# A minibinder against the pyruvate dehydrogenase complex repressor

How can a small helical protein cover an oily surface while also satisfying the charges along its rim? This site on the pyruvate dehydrogenase complex repressor from Burkholderiales presents aromatic and aliphatic side chains, bordered by glutamates and arginines. Burying the former releases water, whereas burying a charge without a partner is costly.

Target sequence: MGQRSEPDSALGHVVRQIESRLLDPDLKPGARLPSERAMAEAFGTSRSTVREAVARLVARGALETRRGAGVFVSAAPQVMPDSLWLQRSGEGAPQRRETLEFRAIFECCVARFAAERASAEERKRLGTVLRDMTRAVEAGDVDAEARGDATFHLTLAAMAHNFMLTRFYTTVVDQLRDHITRNTYAAMLDLPHAKARSIARLAQHESIYRAICERAPEGAAQAMAQHLAFVGEQFNAG

Starting binder, 71 residues: DSIEYYIERAYELIPELKEKIKEDGGFSDESYEIGDKIAEDFKKIADRAIKEGNRELLKIAIDIFKRGLKL

This is the structural model for those sequences.
């Protein structure tokens, strides 16, 4: 009985753990991060996984390297790397529509396969993510809610167990995470009725989770489609 | 940098991967290599499509994605 390695899922998990650490109010811009070894020990993972996660966050501008001095929290304004999935201004409205259309197709397939193929252990893991999201919404914790939203979708992708979907997921995991995180931040910070929207998103994630647990592929895809339609409508983009 | 190169390669490699999976009776190191190339091609096409708001390229990326899922 062989258990498949999930290196991209493990890397994504570590990236999220480092990102979560960056939200610590005591870890200010310009602060030095612990060594790769220390972080690997703290996160219960390999040094190579931590190194890759750091490299991704450096590429995204959240972290900086300084020769001979280590890795630091970026002191510059938080500027996410240019993302093919998200534009920074209103002139990106067509790109937002194309991104959401692609995302809808991709993630509905993810939900369908996850409903068919997720293990009991994977379904429990998704449930834990959902409970964390519930706590974030209840606490009004903007950062935890946005990152939890992204974590839910990425965890679900790891449950699909399709050879090519895994490969496609790997190429876009960082862009997808950024897109989801930024959209959820914007919904909470820039749009009216933020709490009601947060409650609606949570209910939608609960509906997807329920369909996964019921092993209902069509129901899961439909719940995901409904959720993504809600996400698109939040911005009145047209 | 030619987007046409990535499109042509993806469409050539998908049937090649299908045949390789059949020959090997499953996924081999070679299958993973071919799959990785298809995924790279997909990313280049999708990135360009979204950056430019190019619906034709987006349809191509989606078609490659759907064909890949059937493998």
């Amino acid at each position: 009985m062989g258990q498949r390695s999930e290196p991209d899922s493990a890397l994504g998990h570590v990236v999220r753990q480092i990102e979560s650490r960056l939200l610590d109010p005591d870890l200010k811009p310009g602060a030095r991060l612990p060594s790769e070894r220390a972080m690997a020990e703290a996160f219960g993972t390999s040094r190579s996984t931590v190194r890759e996660a750091v490299a991704r966050l450096v590429a995204r501008g959240a972290l900086e390297t300084r020769r001979g001095a280590g890795v630091f929290v970026s002191a510059a304004p938080q500027v996410m790397p240019d993302s093919l999935w998200l534009q920074r201004s209103g002139e990106g409205a067509p790109q937002r529509r194309e991104t959401l259309e692609f995302r809808a197709i991709f993630e509905c397939c993810v939900a369908r396969f996850a409903a068919e193929r997720a293990s009991a252990e994977e379904r429990k893991r998704l449930g834990t993510v959902l409970r964390d999201m519930t706590r974030a919404v209840e606490a009004g914790d903007v950062d935890a809610e946005a990152r939890g939203d992204a974590t839910f979708h990425l965890t679900l992708a790891a449950m699909a167990h399709n050879f090519m979907l895994t490969r496609f997921y790997t190429t876009v995991v960082d862009q997808l995470r950024d897109h989801i995180t930024r959209n959820t931040y914007a919904a909470m910070l820039d749009l009216p009725h933020a709490k009601a929207r947060s409650i609606a998103r949570l209910a939608q994630h609960e509906s997807i989770y329920r369909a996964i647990c019921e092993r209902a592929p069509e129901g899961a895809a439909q719940a995901m489609a409904q959720h993504l339609a809600f996400v698109g409508e939040q911005f009145n983009a047209g | 940098d030619s987007i046409e190169y990535y499109i042509e390669r993806a469409y050539e490699l998908i049937p090649e991967l299908k045949e390789k999976i059949k020959e090997d009776g499953g996924f081999s190191d070679e299958s993973y290599e071919i799959g990785d190339k298809i995924a790279e091609d997909f990313k280049k096409i999708a990135d360009r499509a979204i950056k430019e708001g190019n619906r034709e390229l987006l349809k191509i990326a989606i078609d490659i994605f759907k064909r890949g899922l059937k493998l």

All structures and binding outcomes here are computed predictions, and none comes from an assay. Substitutions always refer to the binder, and each mutant is made from, and compared with, the best design so far.

## The acidic rim and the patch around target Phe163

Can L58P be regarded as beneficial for engaging the target?

Result: No, it is predicted to be detrimental. Binder Leu58, in helix 3, rests against target Glu98, Glu101 and Phe102. With proline, no reliable bound arrangement emerges, plausibly because proline lacks the backbone NH that a helix needs. Leucine stays.

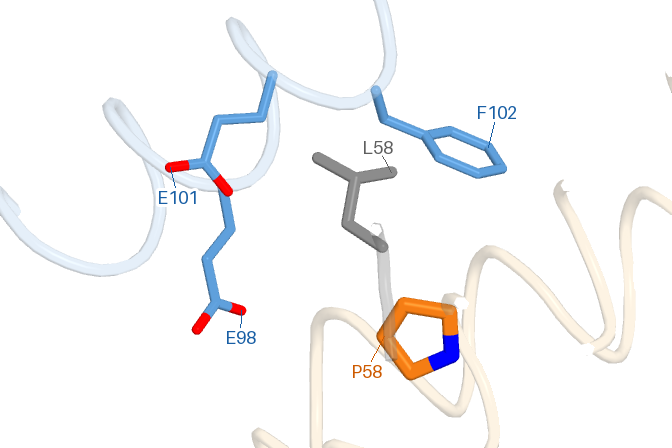
L58P beside target Glu98, Glu101 and Phe102, with the old side chain gray, the new one orange and target residues blue. Only one of the repeated predictions is pictured each time, with dashes for its possible hydrogen bonds; the text goes by what most predictions agree on, which may be fewer bonds.

Does S31F make the binder bind better?

Result: No, predicted binding is worse. Binder Ser31, in helix 2, only grazes target Phe163. The new ring lies against that residue, but the binder's loop residue Phe27 loses its own contact there, suggesting that the rings compete for one surface. Serine stays.

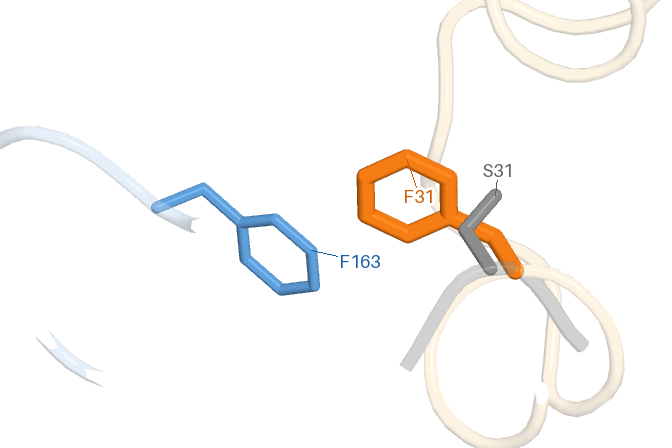
S31F beside target Phe163.

Does the G35M mutant gain or lose affinity compared with the best design so far?

Result: It loses predicted affinity. Binder Gly35, in helix 2, makes only faint contact with target Phe163, Met164 and Arg167. Methionine presses on all three, but the binder shifts, and its Tyr32, Ile38 and Phe65 part from target Phe163, Met164 and Cys109, respectively. There may be too little room for a side chain, and glycine is retained.

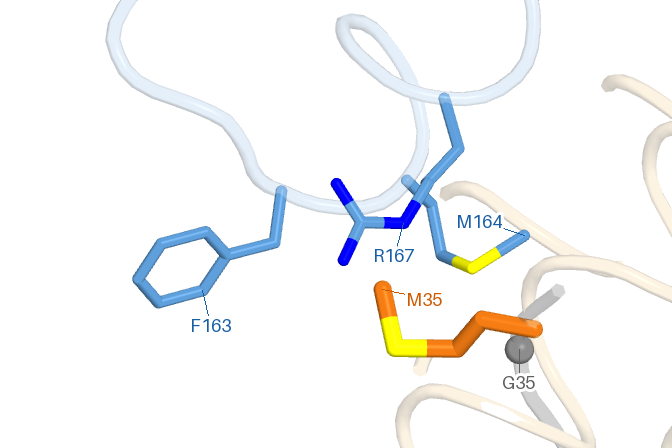
G35M beside target Phe163, Met164 and Arg167.

Is affinity lost or gained with L58N?

Result: Modelled affinity is lost. Like leucine, asparagine meets target Glu98 and Phe102, and it forms a hydrogen bond to Glu101. Elsewhere, binder Phe65 loses target Cys109. The new bond probably fails to repay the loss of nonpolar surface, and the mutant is set aside.

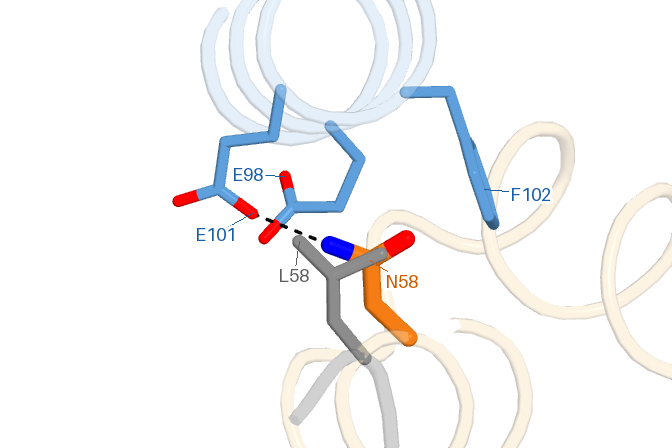
L58N beside target Glu98, Glu101 and Phe102.

## Along binder helix 3

Do L17F, R55P and L69S together make a better or a worse binder?

Result: A far worse binder is predicted. Beforehand, binder Leu17 in helix 1 brushes target Phe163 and Met164, while binder Arg55 forms salt bridges with target Glu98 and Glu101. Binder Leu69 meets target Cys109 and Leu165, with a backbone hydrogen bond to Asn162. The mutant cannot be placed reliably and is dropped. Proline in helix 3 is a suspect, but the effects cannot be separated.

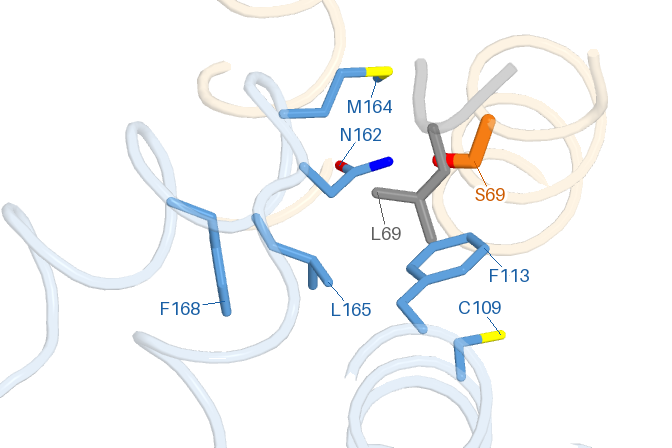
L69S beside target Cys109, Asn162, Leu165 and neighbouring residues.

Is L58F beneficial for engaging the target?

Result: Yes, it is predicted to be beneficial. The ring keeps leucine's contacts with target Glu101 and Phe102 and trades Glu98 for Ile105. Binder Phe42, Ala46 and Ile50 also gain target Phe106, Phe102 and Glu98, respectively. A broader nonpolar side chain may seat both helices better. L58F is carried forward.

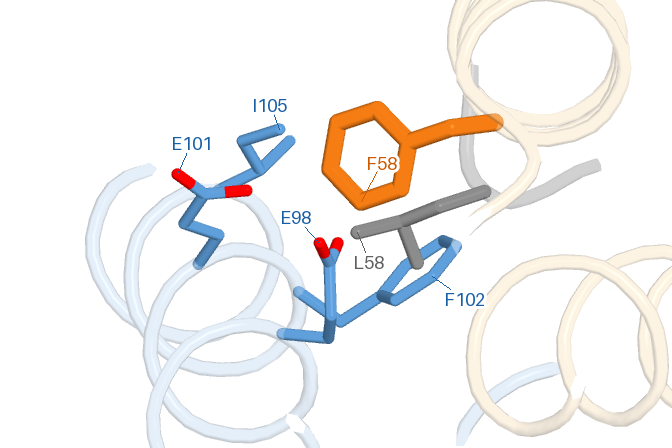
L58F beside target Glu98, Glu101, Phe102 and Ile105.

Does F65W improve binding?

Result: No, computed binding is far worse. Binder Phe65 nestles among target Ile105, Phe106, Cys109, Leu165 and Phe168. With tryptophan, the complex has no dependable structure. The larger indole probably overfills this hydrophobic pocket, and phenylalanine stays.

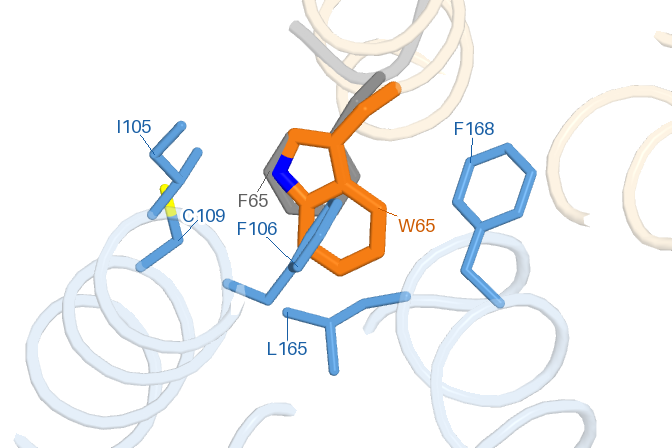
F65W beside target Ile105, Phe106, Cys109, Leu165 and Phe168.

Compared with the best design so far, does the L69V mutant gain or lose affinity?

Result: It gains predicted affinity. Valine touches target Cys109, Leu165 and Phe168, as leucine does in this design, and keeps the backbone hydrogen bond to Asn162. Binder Lys43 adds a hydrogen bond to the backbone of target Thr171, but the local contacts do not explain the gain. L69V is carried forward.

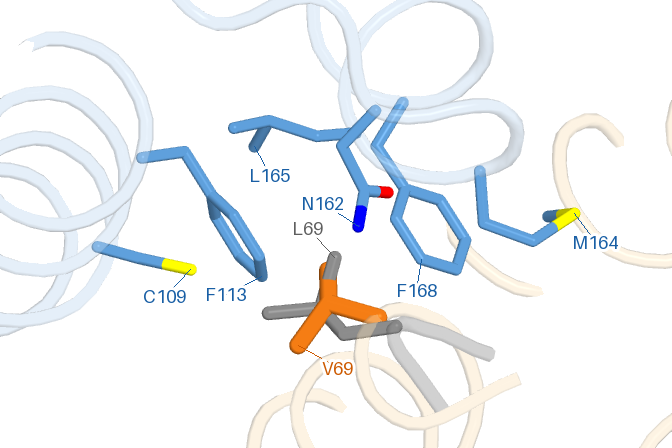
L69V beside target Cys109, Asn162, Leu165 and Phe168.

Is affinity lost or gained when Y32K, A46L and V69I are combined?

Result: Modelled affinity is gained. In binder helix 2, Lys32 keeps tyrosine's contacts with target Phe163 and Arg167, and Leu46 reaches target Phe102 where alanine has no consistent partner. Binder Ile69 adds target Phe113 to valine's contacts.

Elsewhere, binder Lys43 trades its hydrogen bond for contact with target Val172, binder Phe42 loses target Phe106, and binder Arg55 nears the like-charged target Arg97. Added nonpolar burial may outweigh the costs, although no single substitution can be credited. All three are carried forward.

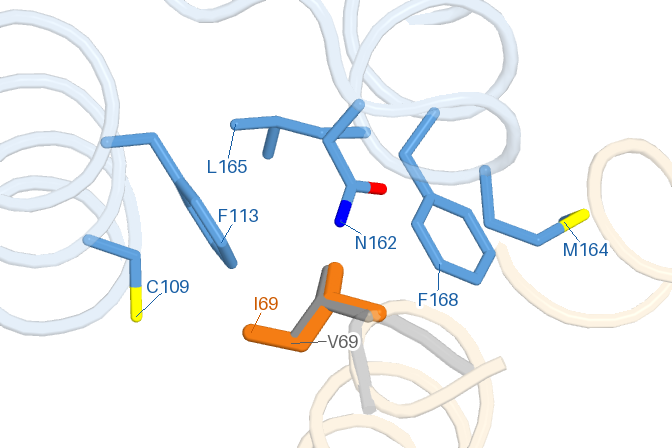
V69I beside target Cys109, Phe113, Asn162, Leu165 and Phe168.

## Binder helix 2 and its surroundings

Does G35L turn this design into a better or a worse binder?

Result: A far worse binder is expected. Leucine bears on target Met164 and Arg167, which glycine scarcely reaches. However, binder Leu17 loses target Phe163 and Met164, and binder Lys32 loses Phe163 too. As with methionine, the bulk seems to wedge neighbours away. Glycine stays.

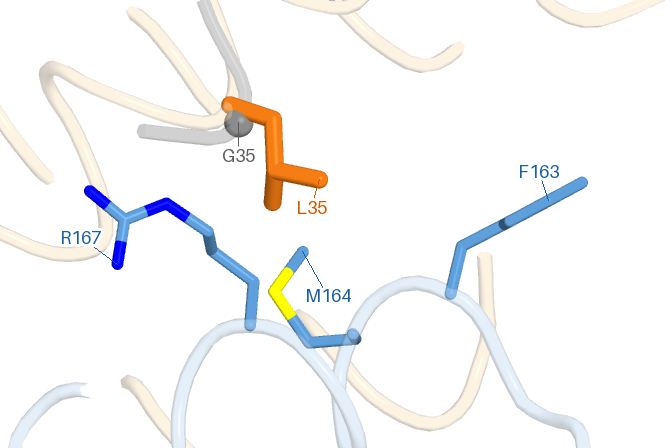
G35L beside target Phe163, Met164 and Arg167.

Can G35V, I50T and F58H together be considered beneficial?

Result: No, they are predicted to be strongly detrimental. Valine contacts target Phe163, Met164 and Arg167, while binder Leu17, Lys32 and Ile38 each lose a contact on that patch. Threonine gives up binder Ile50's hold on target Trp85 and Gln95. Histidine retains only target Glu98, losing Glu101 and Phe102. Crowding and reduced burial could both contribute, and none is kept.

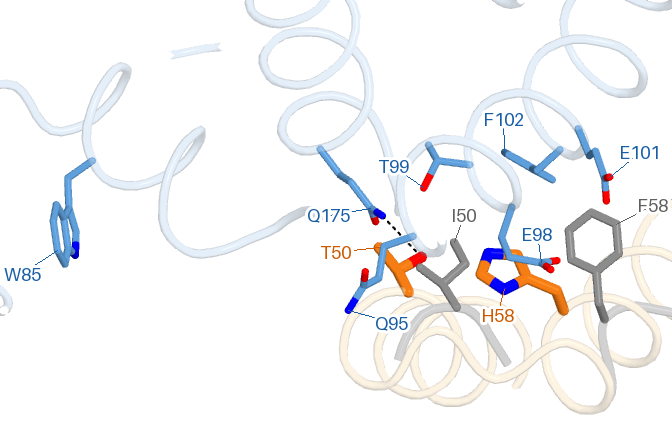
I50T and F58H beside target Trp85, Gln95, Glu98, Glu101 and Phe102.

Do F27L, S31L and A39K make the binder bind better?

Result: No, predicted binding is much worse. Binder Leu27 still meets target Phe163, which position 31 still only skims. In helix 2, binder Ala39 lies against target Arg167 and Phe168, whereas lysine meets Arg167 and Thr171. Binder Lys51 also loses its backbone hydrogen bond to target Gln95. A long positive side chain beside an arginine is a plausible cause, though it is not isolated here. The mutant is dropped.

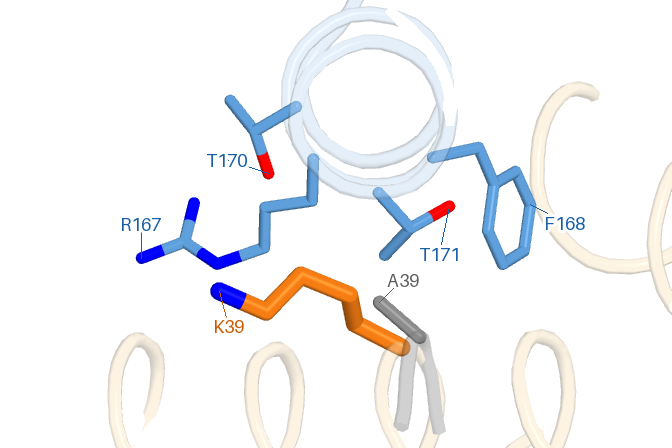
A39K beside target Arg167, Phe168, Thr170 and Thr171.

## The target's glutamates and central phenylalanines

Does the R55K mutant gain or lose affinity?

Result: Neither; predicted affinity is about the same. Binder Arg55 pairs with target Glu98 and Glu101 but lies near Arg97. Lysine pairs only with Glu98 and avoids that like charge, so the loss and the relief may cancel. Arginine stays.

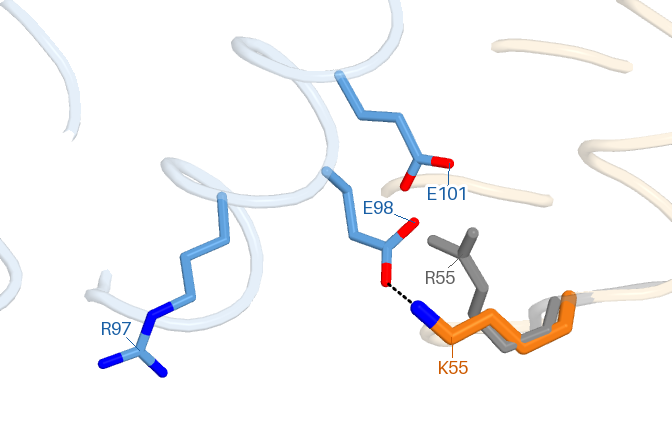
R55K beside target Arg97, Glu98 and Glu101.

Relative to the best design so far, is affinity lost or gained with I38L, I50Y and F58N?

Result: Computed affinity is lost. Binder Leu38 keeps isoleucine's contacts with target Met164 and Phe168. Tyrosine at position 50 exchanges target Trp85 and Gln95 for Glu98 and Thr99. Binder Asn58 hydrogen-bonds to target Glu98 but loses Glu101 and Phe102. Reduced nonpolar burial would echo L58N, although the cause may be shared. None is kept.

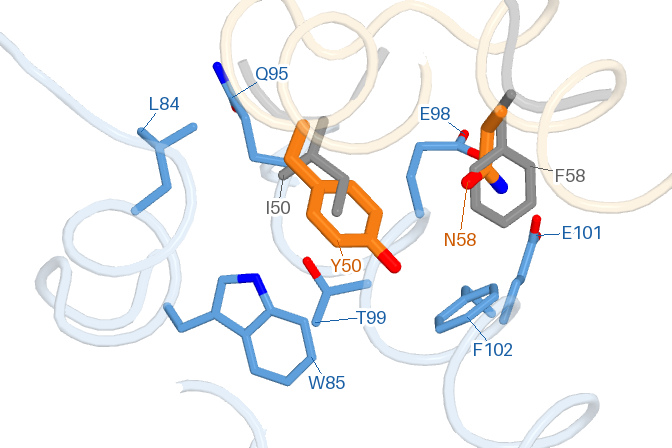
I50Y and F58N beside target Trp85, Gln95, Glu98, Thr99 and Phe102.

Does A39L give a better or a worse binder?

Result: A far worse binder is predicted. Leucine adds target Met164 to alanine's contacts with Arg167 and Phe168. Despite some new contacts elsewhere, binder Leu17, Lys32 and Ile38 lose target Met164, Arg167 and Phe168, respectively. Together with the mutant containing A39K, this suggests a tight space. Alanine stays.

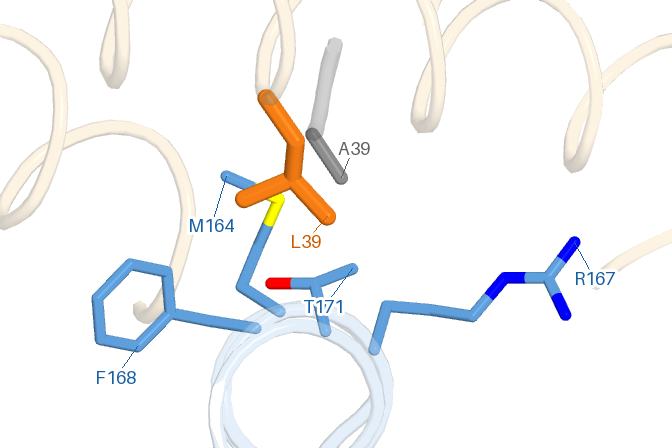
A39L beside target Met164, Arg167, Phe168 and Thr171.

Is F58R beneficial for engaging the target?

Result: No, it is predicted to make little difference. Arginine replaces the ring's packing against target Glu98, Glu101 and Phe102 with salt bridges to both glutamates, while binder Arg55 loses its bridge to target Glu98. Charge pairing seems roughly to repay the lost packing. Phenylalanine stays.

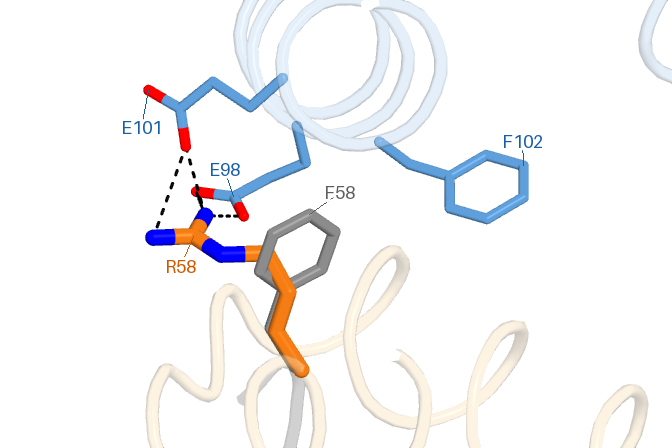
F58R beside target Glu98, Glu101 and Phe102.

## The whole interface

The best design overall carries Y32K, A46L, L58F and L69I. It is predicted to bind far better than the starting design, and its interface is modelled with confidence.

Final sequence: DSIEYYIERAYELIPELKEKIKEDGGFSDESKEIGDKIAEDFKKILDRAIKEGNRELFKIAIDIFKRGIKL

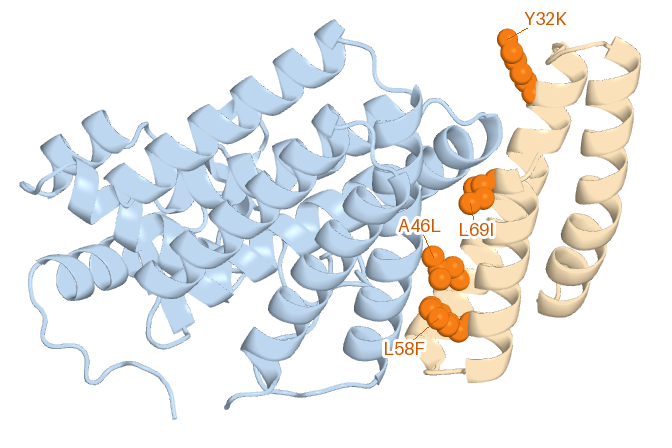
The final complex, with the target pale blue, the binder pale orange and side chains that differ from the start as orange spheres.

The predictions favor a nonpolar face on binder helices 2 and 3. Ile38, Phe42, Leu46, Ile62, Phe65 and Ile69 cover the target surface around Phe102, Ile105, Leu165 and Phe168. Phenylalanine suits binder position 65, and a beta-branched side chain suits 69, although support for Ile69 and Leu46 comes only from a combined mutant.

At the rim, they favor phenylalanine for packing or arginine for charge pairing at binder position 58, and either arginine or lysine at 55. Binder Asp36 pairs with target Arg167, and binder Ile50 covers target Trp85, though neither is tested alone.

They also favor keeping binder Gly35 and Ala39 small, since bulk there appears to gain contacts at its neighbours' expense. They weigh against tryptophan at 65, phenylalanine at 31, short polar side chains at 58 and proline within helix 3.